The surface this binder covers on the CinA C-terminal domain-containing protein from Gammaproteobacteria is mostly the exposed face of β-strands, bordered by helices and a few loops. It is a mixed surface: hydrophobic side chains sit in the middle, with acidic and basic ones around them. The binder is an 89-residue helical minibinder. Every complex here is modelled and every binding outcome is computed from those models; nothing has been measured.

Target sequence: MTETLSDLALQLSVELEKQSLTMATAESCTGGWVSQVLTAVPGSSGWFEGGIVSYSNAMKHRLLDVSEELLSTYGAVSQPVAEQMARGVARKLGVQASIAISGIAGPGGGTVDKPVGTVHIAWYRRGKTFSEAFLFTGDRQQVREQSVRVALSELIRLLQ
Starting binder sequence: SLEELRAKVERGRAAVRLRPKNLFPSDQKPDPKHKEVLEAMEKGDYEKARELLENMGDEYAYQIEKLERIKKLAEKLKELEKELAEAEQ

Co-folded model of the target and the binder:
């Protein structure tokens, strides 16, 4: 519960190595923070293939094959887009697991339906896609950090 | 304070609205059983939704976990709304 991000990354590395899996990330509002935490683990090149920071809709489409129709219909911060980001990065980088994050870290950018703190996180694992929506509290940095923490802890749980 | 309580209620309402949309992966073809589950959830009948999911098979265990979290959020929201109504009286 109170584990550091570094502790979570190490736990994840143990699960990935045990199962001979590799992973990748697709980040938007977290700006590469998940990748930074993962690559801080010595030996991470053995299980971490890479990450894509897709900050614009155009880059989500071009780099991750996210549907332009879904982007226009549901917006970038949405379940279908996050799920496509997770599957897209897994396919593009040839990995068996992935994390995707798309959200509104603030202080601006929120709406009534998607207030500041709204974050969609998706996970891909061996052909199955999982996702969840969160409404995190706090400022921009706190929303981003909670996103990173949950993304890591939930992937660990999904691999166990 | 009353202002803090109003903010908690508004956040709770947003959280409940967000979660029902996320029960099933968005890229799956329409399945009448999924629709039936979502209709039960829309009506607030979480027991029916759970029974439907349990009858659909073990591959839906993750959806049952999500449903339980949604149910807890809805229950917490009801408590907050009651507290707000009492505080405004």
């Amino acid at each position: 519960m109170t584990e550091t991000l570094s502790d979570l990354a190490l736990q994840l590395s143990v699960e990935l190595e045990k199962q001979s899996l590799t992973m990748a990330t697709a980040e938007s509002c977290t700006g590469g923070w998940v990748s930074q935490v993962l690559t801080a683990v010595p030996g991470s090149s053995g299980w971490f293939e890479g990450g894509i920071v897709s900050y614009s809709n155009a880059m989500k489409h071009r780099l991750l094959d996210v549907s332009e129709e879904l982007l226009s219909t549901y917006g970038a911060v949405s379940q279908p887009v996050a799920e496509q980001m997770a599957r897209g990065v897994a396919r593009k980088l040839g990995v068996q697991a992935s994390i995707a994050i798309s959200g509104i870290a603030g202080p601006g950018g929120g709406t009534v339906d998607k207030p500041v703190g709204t974050v969609h996180i998706a996970w891909y694992r061996r052909g199955k896609t999982f996702s969840e929506a969160f409404l995190f509290t706090g400022d921009r940095q706190q929303v981003r950090e909670q996103s990173v923490r949950v993304a890591l802890s939930e992937l660990i749980r999904l691999l166990q | 304070s009353l202002e803090e309580l109003r903010a908690k209620v508004e956040r709770g309402r947003a959280a409940v609205r967000l979660r029902p949309k996320n029960l099933f992966p968005s890229d799956q073809k329409p399945d009448p059983k999924h629709k039936e589950v979502l209709e039960a959830m829309e009506k607030g009948d979480y027991e029916k939704a759970r029974e439907l999911l349990e009858n659909m098979g073990d591959e839906y265990a993750y959806q049952i976990e999500k449903l339980e979290r949604i149910k807890k959020l809805a229950e917490k929201l009801k408590e907050l709304e009651k507290e707000l109504a009492e505080a405004e009286q």

The binder approaches with two helices and a loop. From its first helix, Leu18 rests on the target's Thr118, Arg11 lies along Leu135, and Arg19 forms a salt bridge with Glu132. In the loop that follows, the backbone of Phe24 hydrogen-bonds to Gln79, Ser26 hydrogen-bonds to Glu83, and Asp27 pairs with Arg87. From the fourth helix, Tyr62 covers Phe130 and Leu158, Glu65 pairs with Arg157, and Arg69 reaches Glu132. Each mutant below is compared with the best design so far, which at first is this one.

## Pro25 to asparagine

Relative to the best design so far, asparagine in place of Pro25 is predicted to leave complex formation with the target unaffected. Pro25, in the binder's loop, only grazes Gln79, Glu83 and Thr129 of the target. The asparagine side chain hydrogen-bonds to the backbone of Thr129, while binder Ala14 loses its contact with Pro115. The new bond may simply offset that loss. The starting design stays the reference.

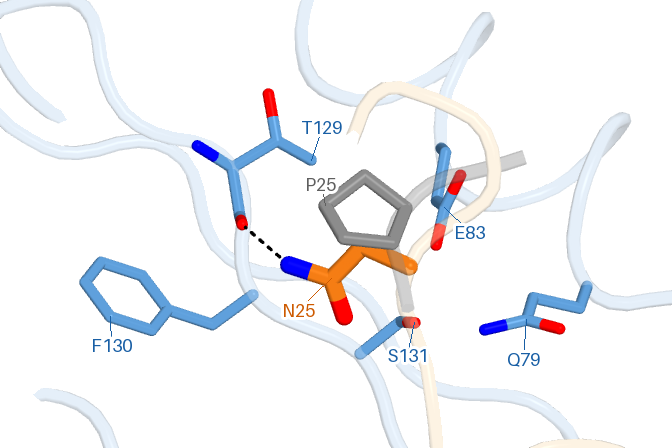
Asparagine in place of binder Pro25, with the old side chain gray, the new one orange, and target residues Gln79, Glu83, Thr129, Phe130 and Ser131 blue. Each close-up shows one of several predicted models, with close polar atoms joined by dashes; the text follows the consensus of the predictions, so the two can differ.

## Arg19 to lysine, with Pro25 to asparagine

In the presence of lysine in place of Arg19 and asparagine in place of Pro25, predicted binding to the target appears plainly enhanced. Residue 19, on the first helix, keeps the same partners either way: a salt bridge with Glu132 and a side-chain hydrogen bond to the backbone of Ala133. Asn25 alone made no clear difference, so the gain probably depends on Lys19, though lysine was not tried without Asn25. The contacts don't show why lysine would be preferred. Both edits are carried forward.

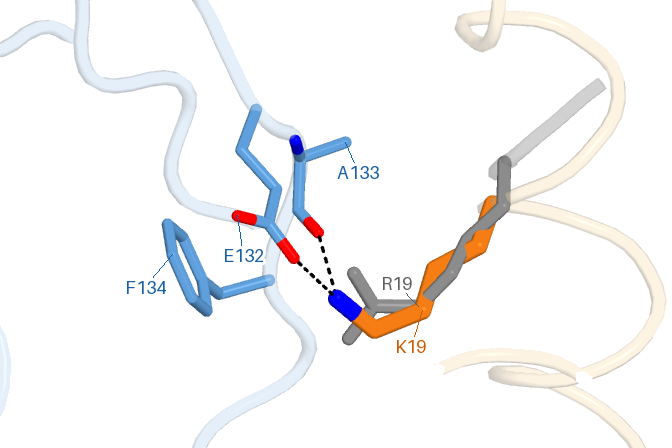
Lysine in place of binder Arg19, beside target residues Glu132, Ala133 and Phe134.

## Leu67 to valine

Bottom line on valine in place of Leu67: predicted binding is unaffected. This fourth-helix residue has no steady contact with the target, before or after the edit. Swapping one hydrophobic side chain for a slightly smaller one there probably leaves the interface alone. Leu67 stays.

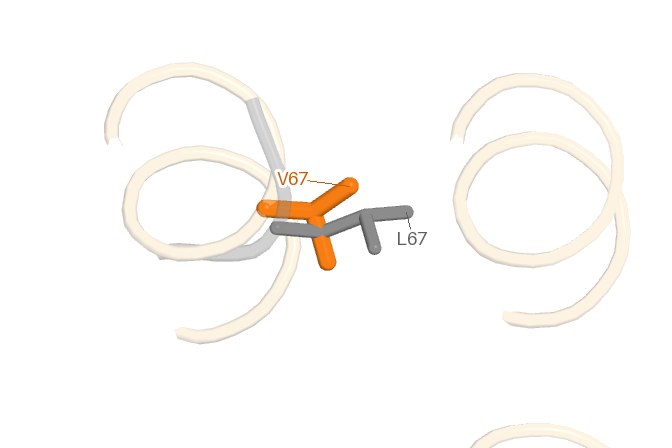
Valine in place of binder Leu67, with no target residue close enough to be drawn.

## Arg69 to tyrosine

Per the model, tyrosine in place of Arg69 probably impairs recognition of the target, and by a large margin. Arg69, on the fourth helix, forms a salt bridge with Glu132 and tolerates the like charge of Arg157 nearby. The mutant's placement is too uncertain for its contacts to be read. Still, tyrosine carries no positive charge to offer Glu132, which likely contributes to the drop. Arg69 is kept.

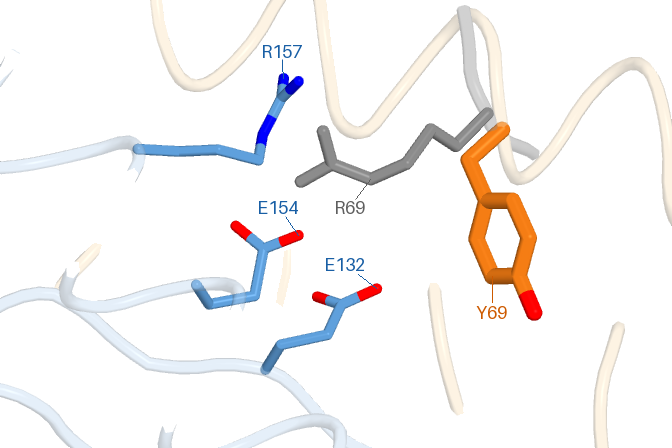
Tyrosine in place of binder Arg69, near target residues Glu132, Glu154 and Arg157.

## Lys19 to methionine

With methionine in place of Lys19, the predicted affinity of the binder for the target falls. Lys19 had both its salt bridge with Glu132 and its hydrogen bond to the backbone of Ala133; methionine merely brushes the same two residues. It is long enough to reach them but has no charge, which probably explains the loss. Lys19 stays.

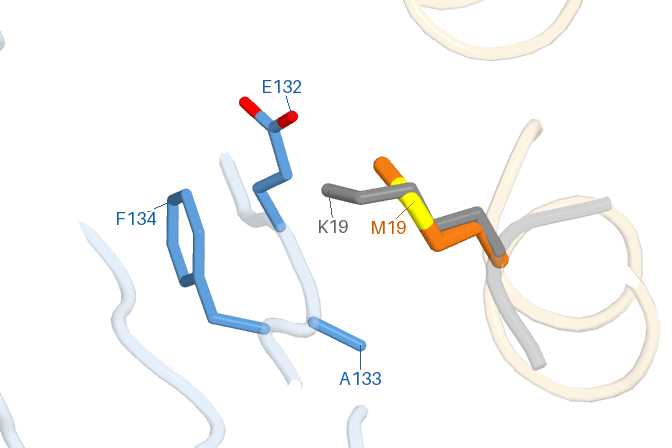
Methionine in place of binder Lys19, beside target residues Glu132, Ala133 and Phe134.

## Glu65 to lysine

Relative to the best design so far, lysine in place of Glu65 seems, in the model, to disfavor complex formation with the target. Glu65, on the fourth helix, pairs with Arg157. Lysine sets a second positive charge against that arginine, and neighboring Tyr62 loses its hydrogen bond to the backbone of Ser131. Replacing attraction with repulsion is the likely cause. Glu65 is retained.

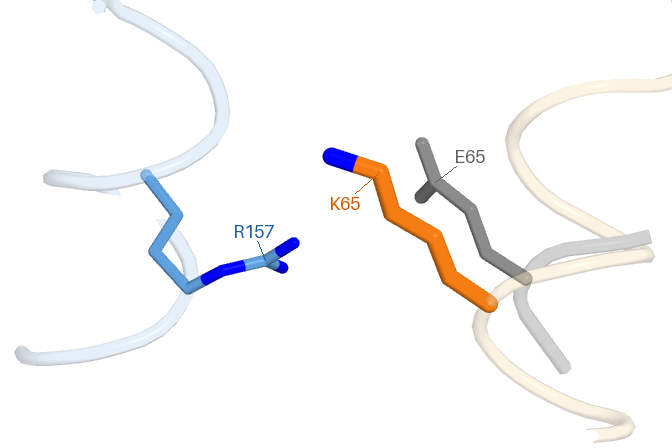
Lysine in place of binder Glu65, facing target residue Arg157.

## Leu18 to valine

In the presence of valine in place of Leu18, predicted binding to the target appears greatly diminished. Leu18 projects from the first helix onto Ala133. The mutant has no pose reliable enough to compare contacts, so the explanation is tentative: valine is shorter and may not fill the space leucine occupies. Leu18 stays.

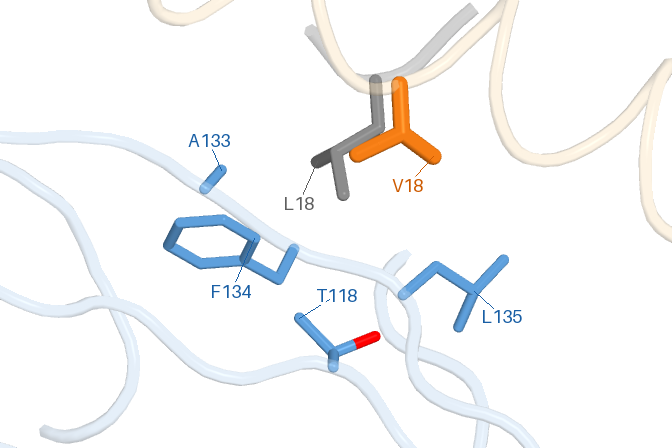
Valine in place of binder Leu18, near target residues Thr118, Ala133, Phe134 and Leu135.

## Ser26 to aspartate

Bottom line on aspartate in place of Ser26: much poorer predicted binding. In the binder's loop, Ser26 sits against Pro80 and hydrogen-bonds to Glu83 through both its backbone and its side chain. Aspartate loses all of this and lies close to Glu83 with a like charge. It does gain a salt bridge with Arg87, and Ala14, Leu18 and Asp27 pick up contacts elsewhere, but these don't make up the difference. Repulsion from Glu83 is a plausible reason. Ser26 is kept.

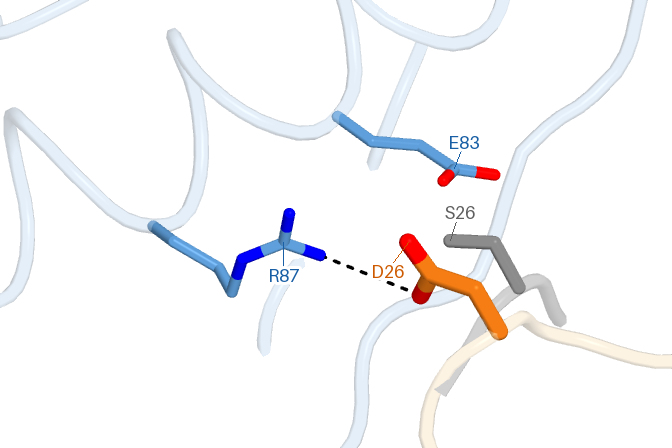
Aspartate in place of binder Ser26, with the old binder laid onto the new pose and target residues Glu83 and Arg87 drawn.

## Asn22 to serine

Per the model, serine in place of Asn22 probably enhances recognition of the target, a plain gain. Position 22 lies near the end of the first helix. Its backbone hydrogen bond to Gln79 and its contact with that side chain survive the edit, while the contact with Ala133 disappears. The contacts alone therefore don't explain the improvement; perhaps the smaller side chain is easier to accommodate. Ser22 is carried forward with Lys19 and Asn25.

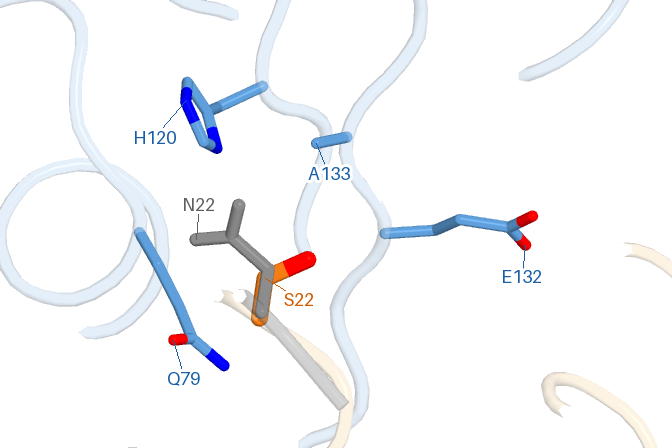
Serine in place of binder Asn22, near target residues Gln79, His120, Glu132 and Ala133.

## Ala15 to serine

With serine in place of Ala15, the predicted affinity of the binder for the target stays where it was. Ala15 rests against Leu135 from the first helix, and serine touches it only lightly. Serine is nearly as small, so the polar group is probably tolerated at this spot. Ala15 remains.

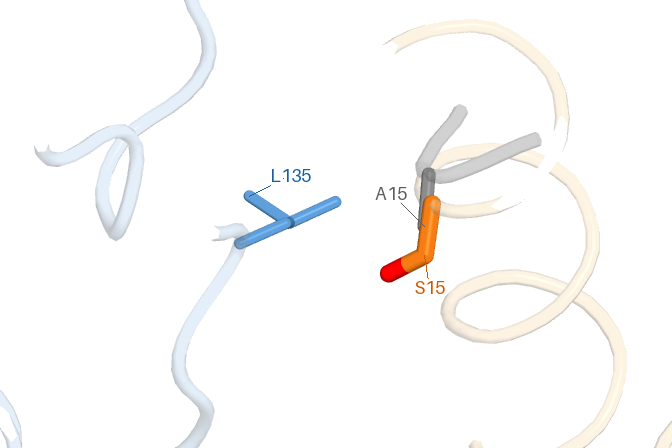
Serine in place of binder Ala15, beside target residue Leu135.

## Ser22 to asparagine, with Lys29 to asparagine

Relative to the best design so far, asparagine in place of both Ser22 and Lys29 is predicted to disfavor complex formation with the target strongly. Asn22 regains its contact with Ala133, but the backbone hydrogen bond to Gln79 is lost. Residue 29, in the loop, has no steady target contact either way. Asparagine at position 22 was already the weaker choice, so some of the drop is expected from it; whether Asn29 adds to the harm can't be separated. Neither edit is kept.

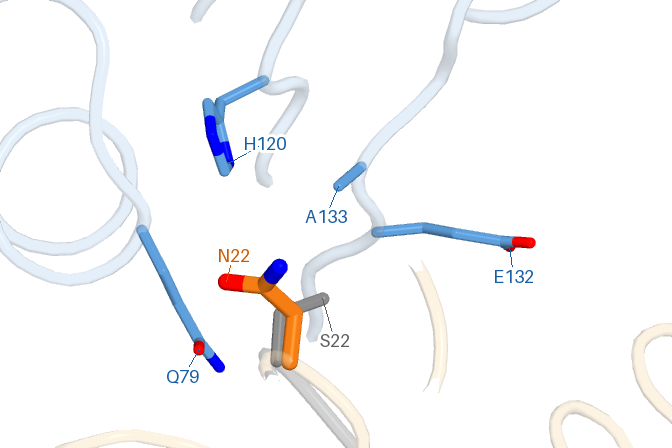
Asparagine in place of binder Ser22, near target residues Gln79, His120, Glu132 and Ala133.

## Arg11 to lysine, with Glu65 to glutamine

In the presence of lysine in place of Arg11 and glutamine in place of Glu65, predicted binding to the target appears greatly diminished. Lys11 still lies along Leu135 and hydrogen-bonds to the backbone of Val116, but no longer to that of Phe136. Gln65 only skims Glu154 and Arg157, and without a charge it can't replace the salt bridge. Both losses may matter, and the pair doesn't show which costs more. Arg11 and Glu65 stay.

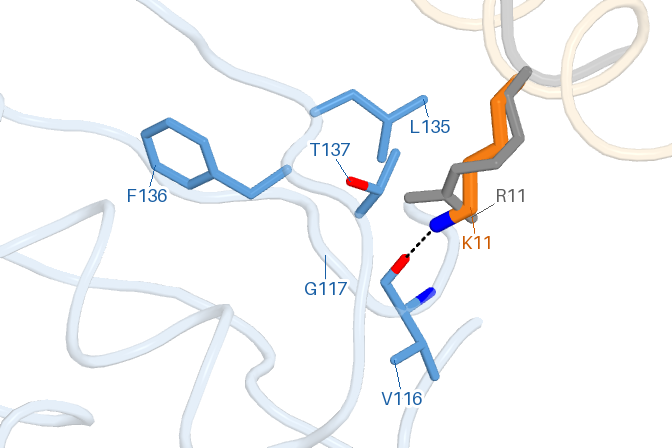
Lysine in place of binder Arg11, near target residues Val116, Gly117, Leu135, Phe136 and Thr137.

## Lys21 to glutamate

Bottom line on glutamate in place of Lys21: much poorer predicted binding. On the first helix, residue 21 makes only slight contact with Gln79 before and after the edit, and Asp27 even gains a hydrogen bond to Thr129. The contacts don't explain so large a drop. The reversed charge may act beyond direct contact, but that is a guess. Lys21 is retained.

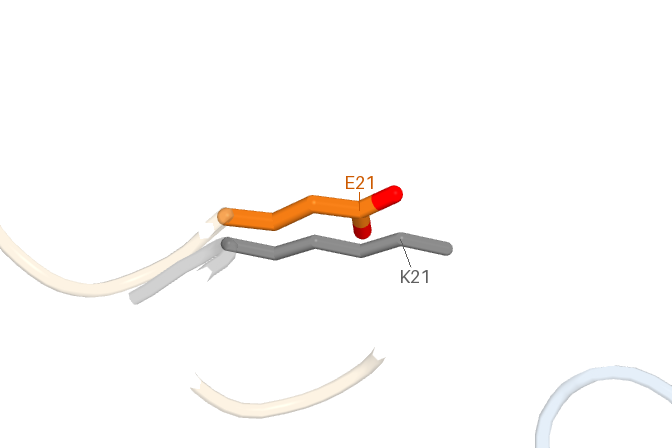
Glutamate in place of binder Lys21, with no target residue close enough to be drawn.

## Ala15 to asparagine

Per the model, asparagine in place of Ala15 probably impairs recognition of the target. Alanine's snug contact with Leu135 gives way to a light touch on Phe134 and Leu135. Serine was tolerated here, so polarity alone is an unlikely culprit; asparagine's greater bulk, together with its polar amide, may be what this hydrophobic spot resists. Ala15 stays.

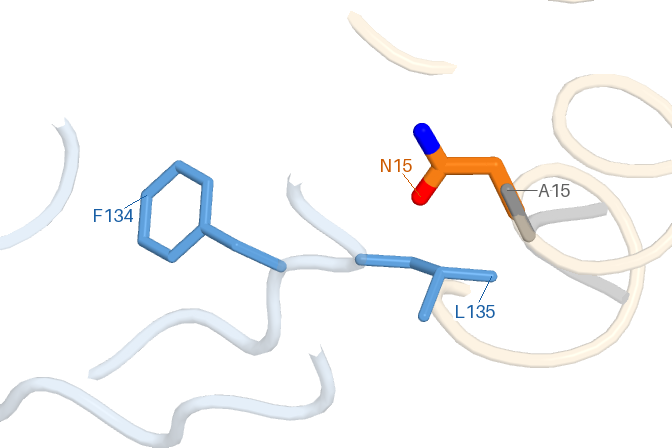
Asparagine in place of binder Ala15, beside target residues Phe134 and Leu135.

## Leu18 to aspartate

With aspartate in place of Leu18, the predicted affinity of the binder for the target falls steeply. Leu18 now rests on both Thr118 and Ala133. The mutant's pose is again too uncertain to interpret, but a charged side chain is a poor substitute for a hydrophobic one at this contact. Leu18 is kept.

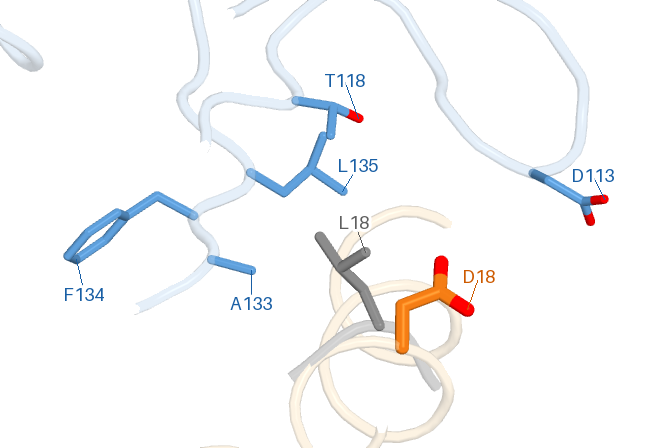
Aspartate in place of binder Leu18, with the mutant laid onto the earlier design's pose near target residues Asp113, Thr118, Ala133, Phe134 and Leu135.

## Lys66 to arginine

Relative to the best design so far, arginine in place of Lys66 seems, in the model, to disfavor complex formation with the target. Lys66, on the fourth helix, hydrogen-bonds to the backbone of Ser131 and lies against Glu132. Arginine keeps both contacts and adds a salt bridge with Glu132. Elsewhere, Ser22 gains a hydrogen bond to the backbone of Ala133 and Ala15 loses its contact with Leu135. This balance doesn't account for the poorer result. Lys66 stays.

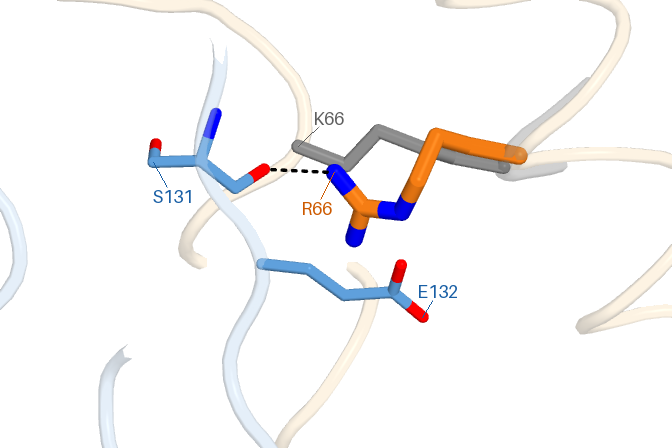
Arginine in place of binder Lys66, beside target residues Ser131 and Glu132.

## Pro20 to alanine

In the presence of alanine in place of Pro20, predicted binding to the target appears greatly enhanced. Residue 20 lies on the first helix and has no steady target contact with either side chain. Nearby, Leu18 gains contact with Phe134, while Ser22 loses its contact with the Gln79 side chain. Alanine suits a helix much better than proline, so the edit may help the helix hold Leu18 in place. Ala20 is carried forward.

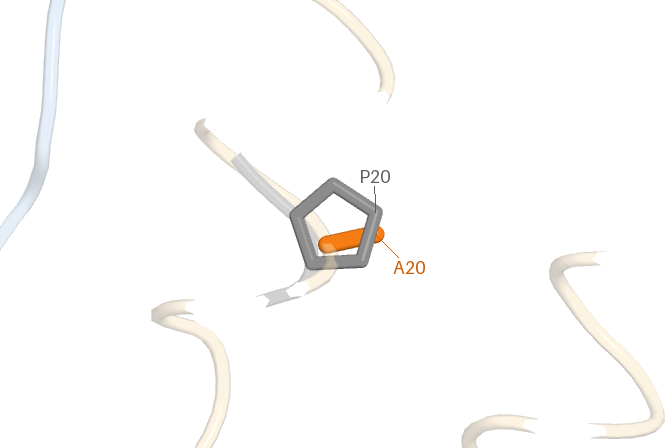
Alanine in place of binder Pro20, with no target residue close enough to be drawn.

## Asp27 to methionine

Bottom line on methionine in place of Asp27: much poorer predicted binding. Asp27, in the loop, pairs with Arg87 despite the like charge of Glu83 nearby. Methionine has no steady target contact. Leu18 also loses Ala133 and Phe134, and the backbone of Ser22 lets go of Gln79; new contacts from Ser22 and Lys66 to Glu132 don't compensate. Losing the negative charge that holds Arg87 is the likely root. Asp27 stays.

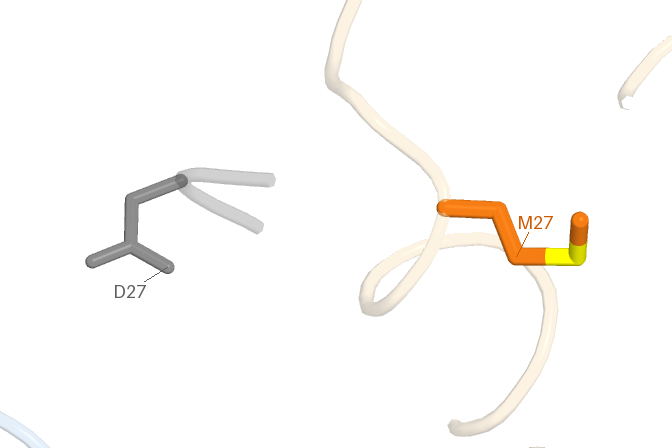
Methionine in place of binder Asp27, with the old binder laid onto the new pose and no target residue close enough to be drawn.

## The final design and its lessons

The best design overall carries Lys19, Ala20, Ser22 and Asn25, and is predicted to bind far better than the starting one.

Final binder sequence: SLEELRAKVERGRAAVRLKAKSLFNSDQKPDPKHKEVLEAMEKGDYEKARELLENMGDEYAYQIEKLERIKKLAEKLKELEKELAEAEQ

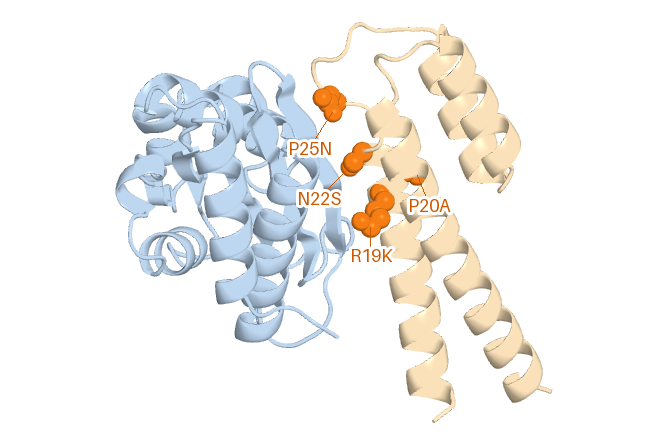
The whole final complex, with the target pale blue, the binder pale orange, and the side chains that differ from the start shown as orange spheres.

The predictions favor a binder that matches this target's hydrophobic center and its charged surroundings separately. At the center, position 18 needs leucine, which reaches Ala133 and Phe134; shorter valine and charged aspartate both fare far worse. Position 15, against Leu135, wants a small side chain: alanine or serine will do, asparagine won't.

Around the center, charges need their opposites. Position 19 calls for a positive side chain facing Glu132, with lysine apparently better than arginine. Arg69 serves the same glutamate, and tyrosine is a poor replacement. Position 65 should stay negative toward Arg157, since lysine there is costly; glutamine was tested only alongside an edit at Arg11, so its own cost is unsettled. In the loop, Asp27 is needed for Arg87, while position 26 should keep its uncharged serine beside Glu83.

Some preferences are less easily explained. Serine is favored over asparagine at position 22, and lysine over glutamate at 21 and over arginine at 66, though an extra salt bridge came with that arginine. Position 25 tolerates either proline or asparagine. Finally, residues that never touch the target can still count: replacing the proline within the first helix brings one of the largest predicted gains. What to avoid, then, is proline at position 20, like charges set against Glu83 or Arg157, and anything but leucine at the hydrophobic center.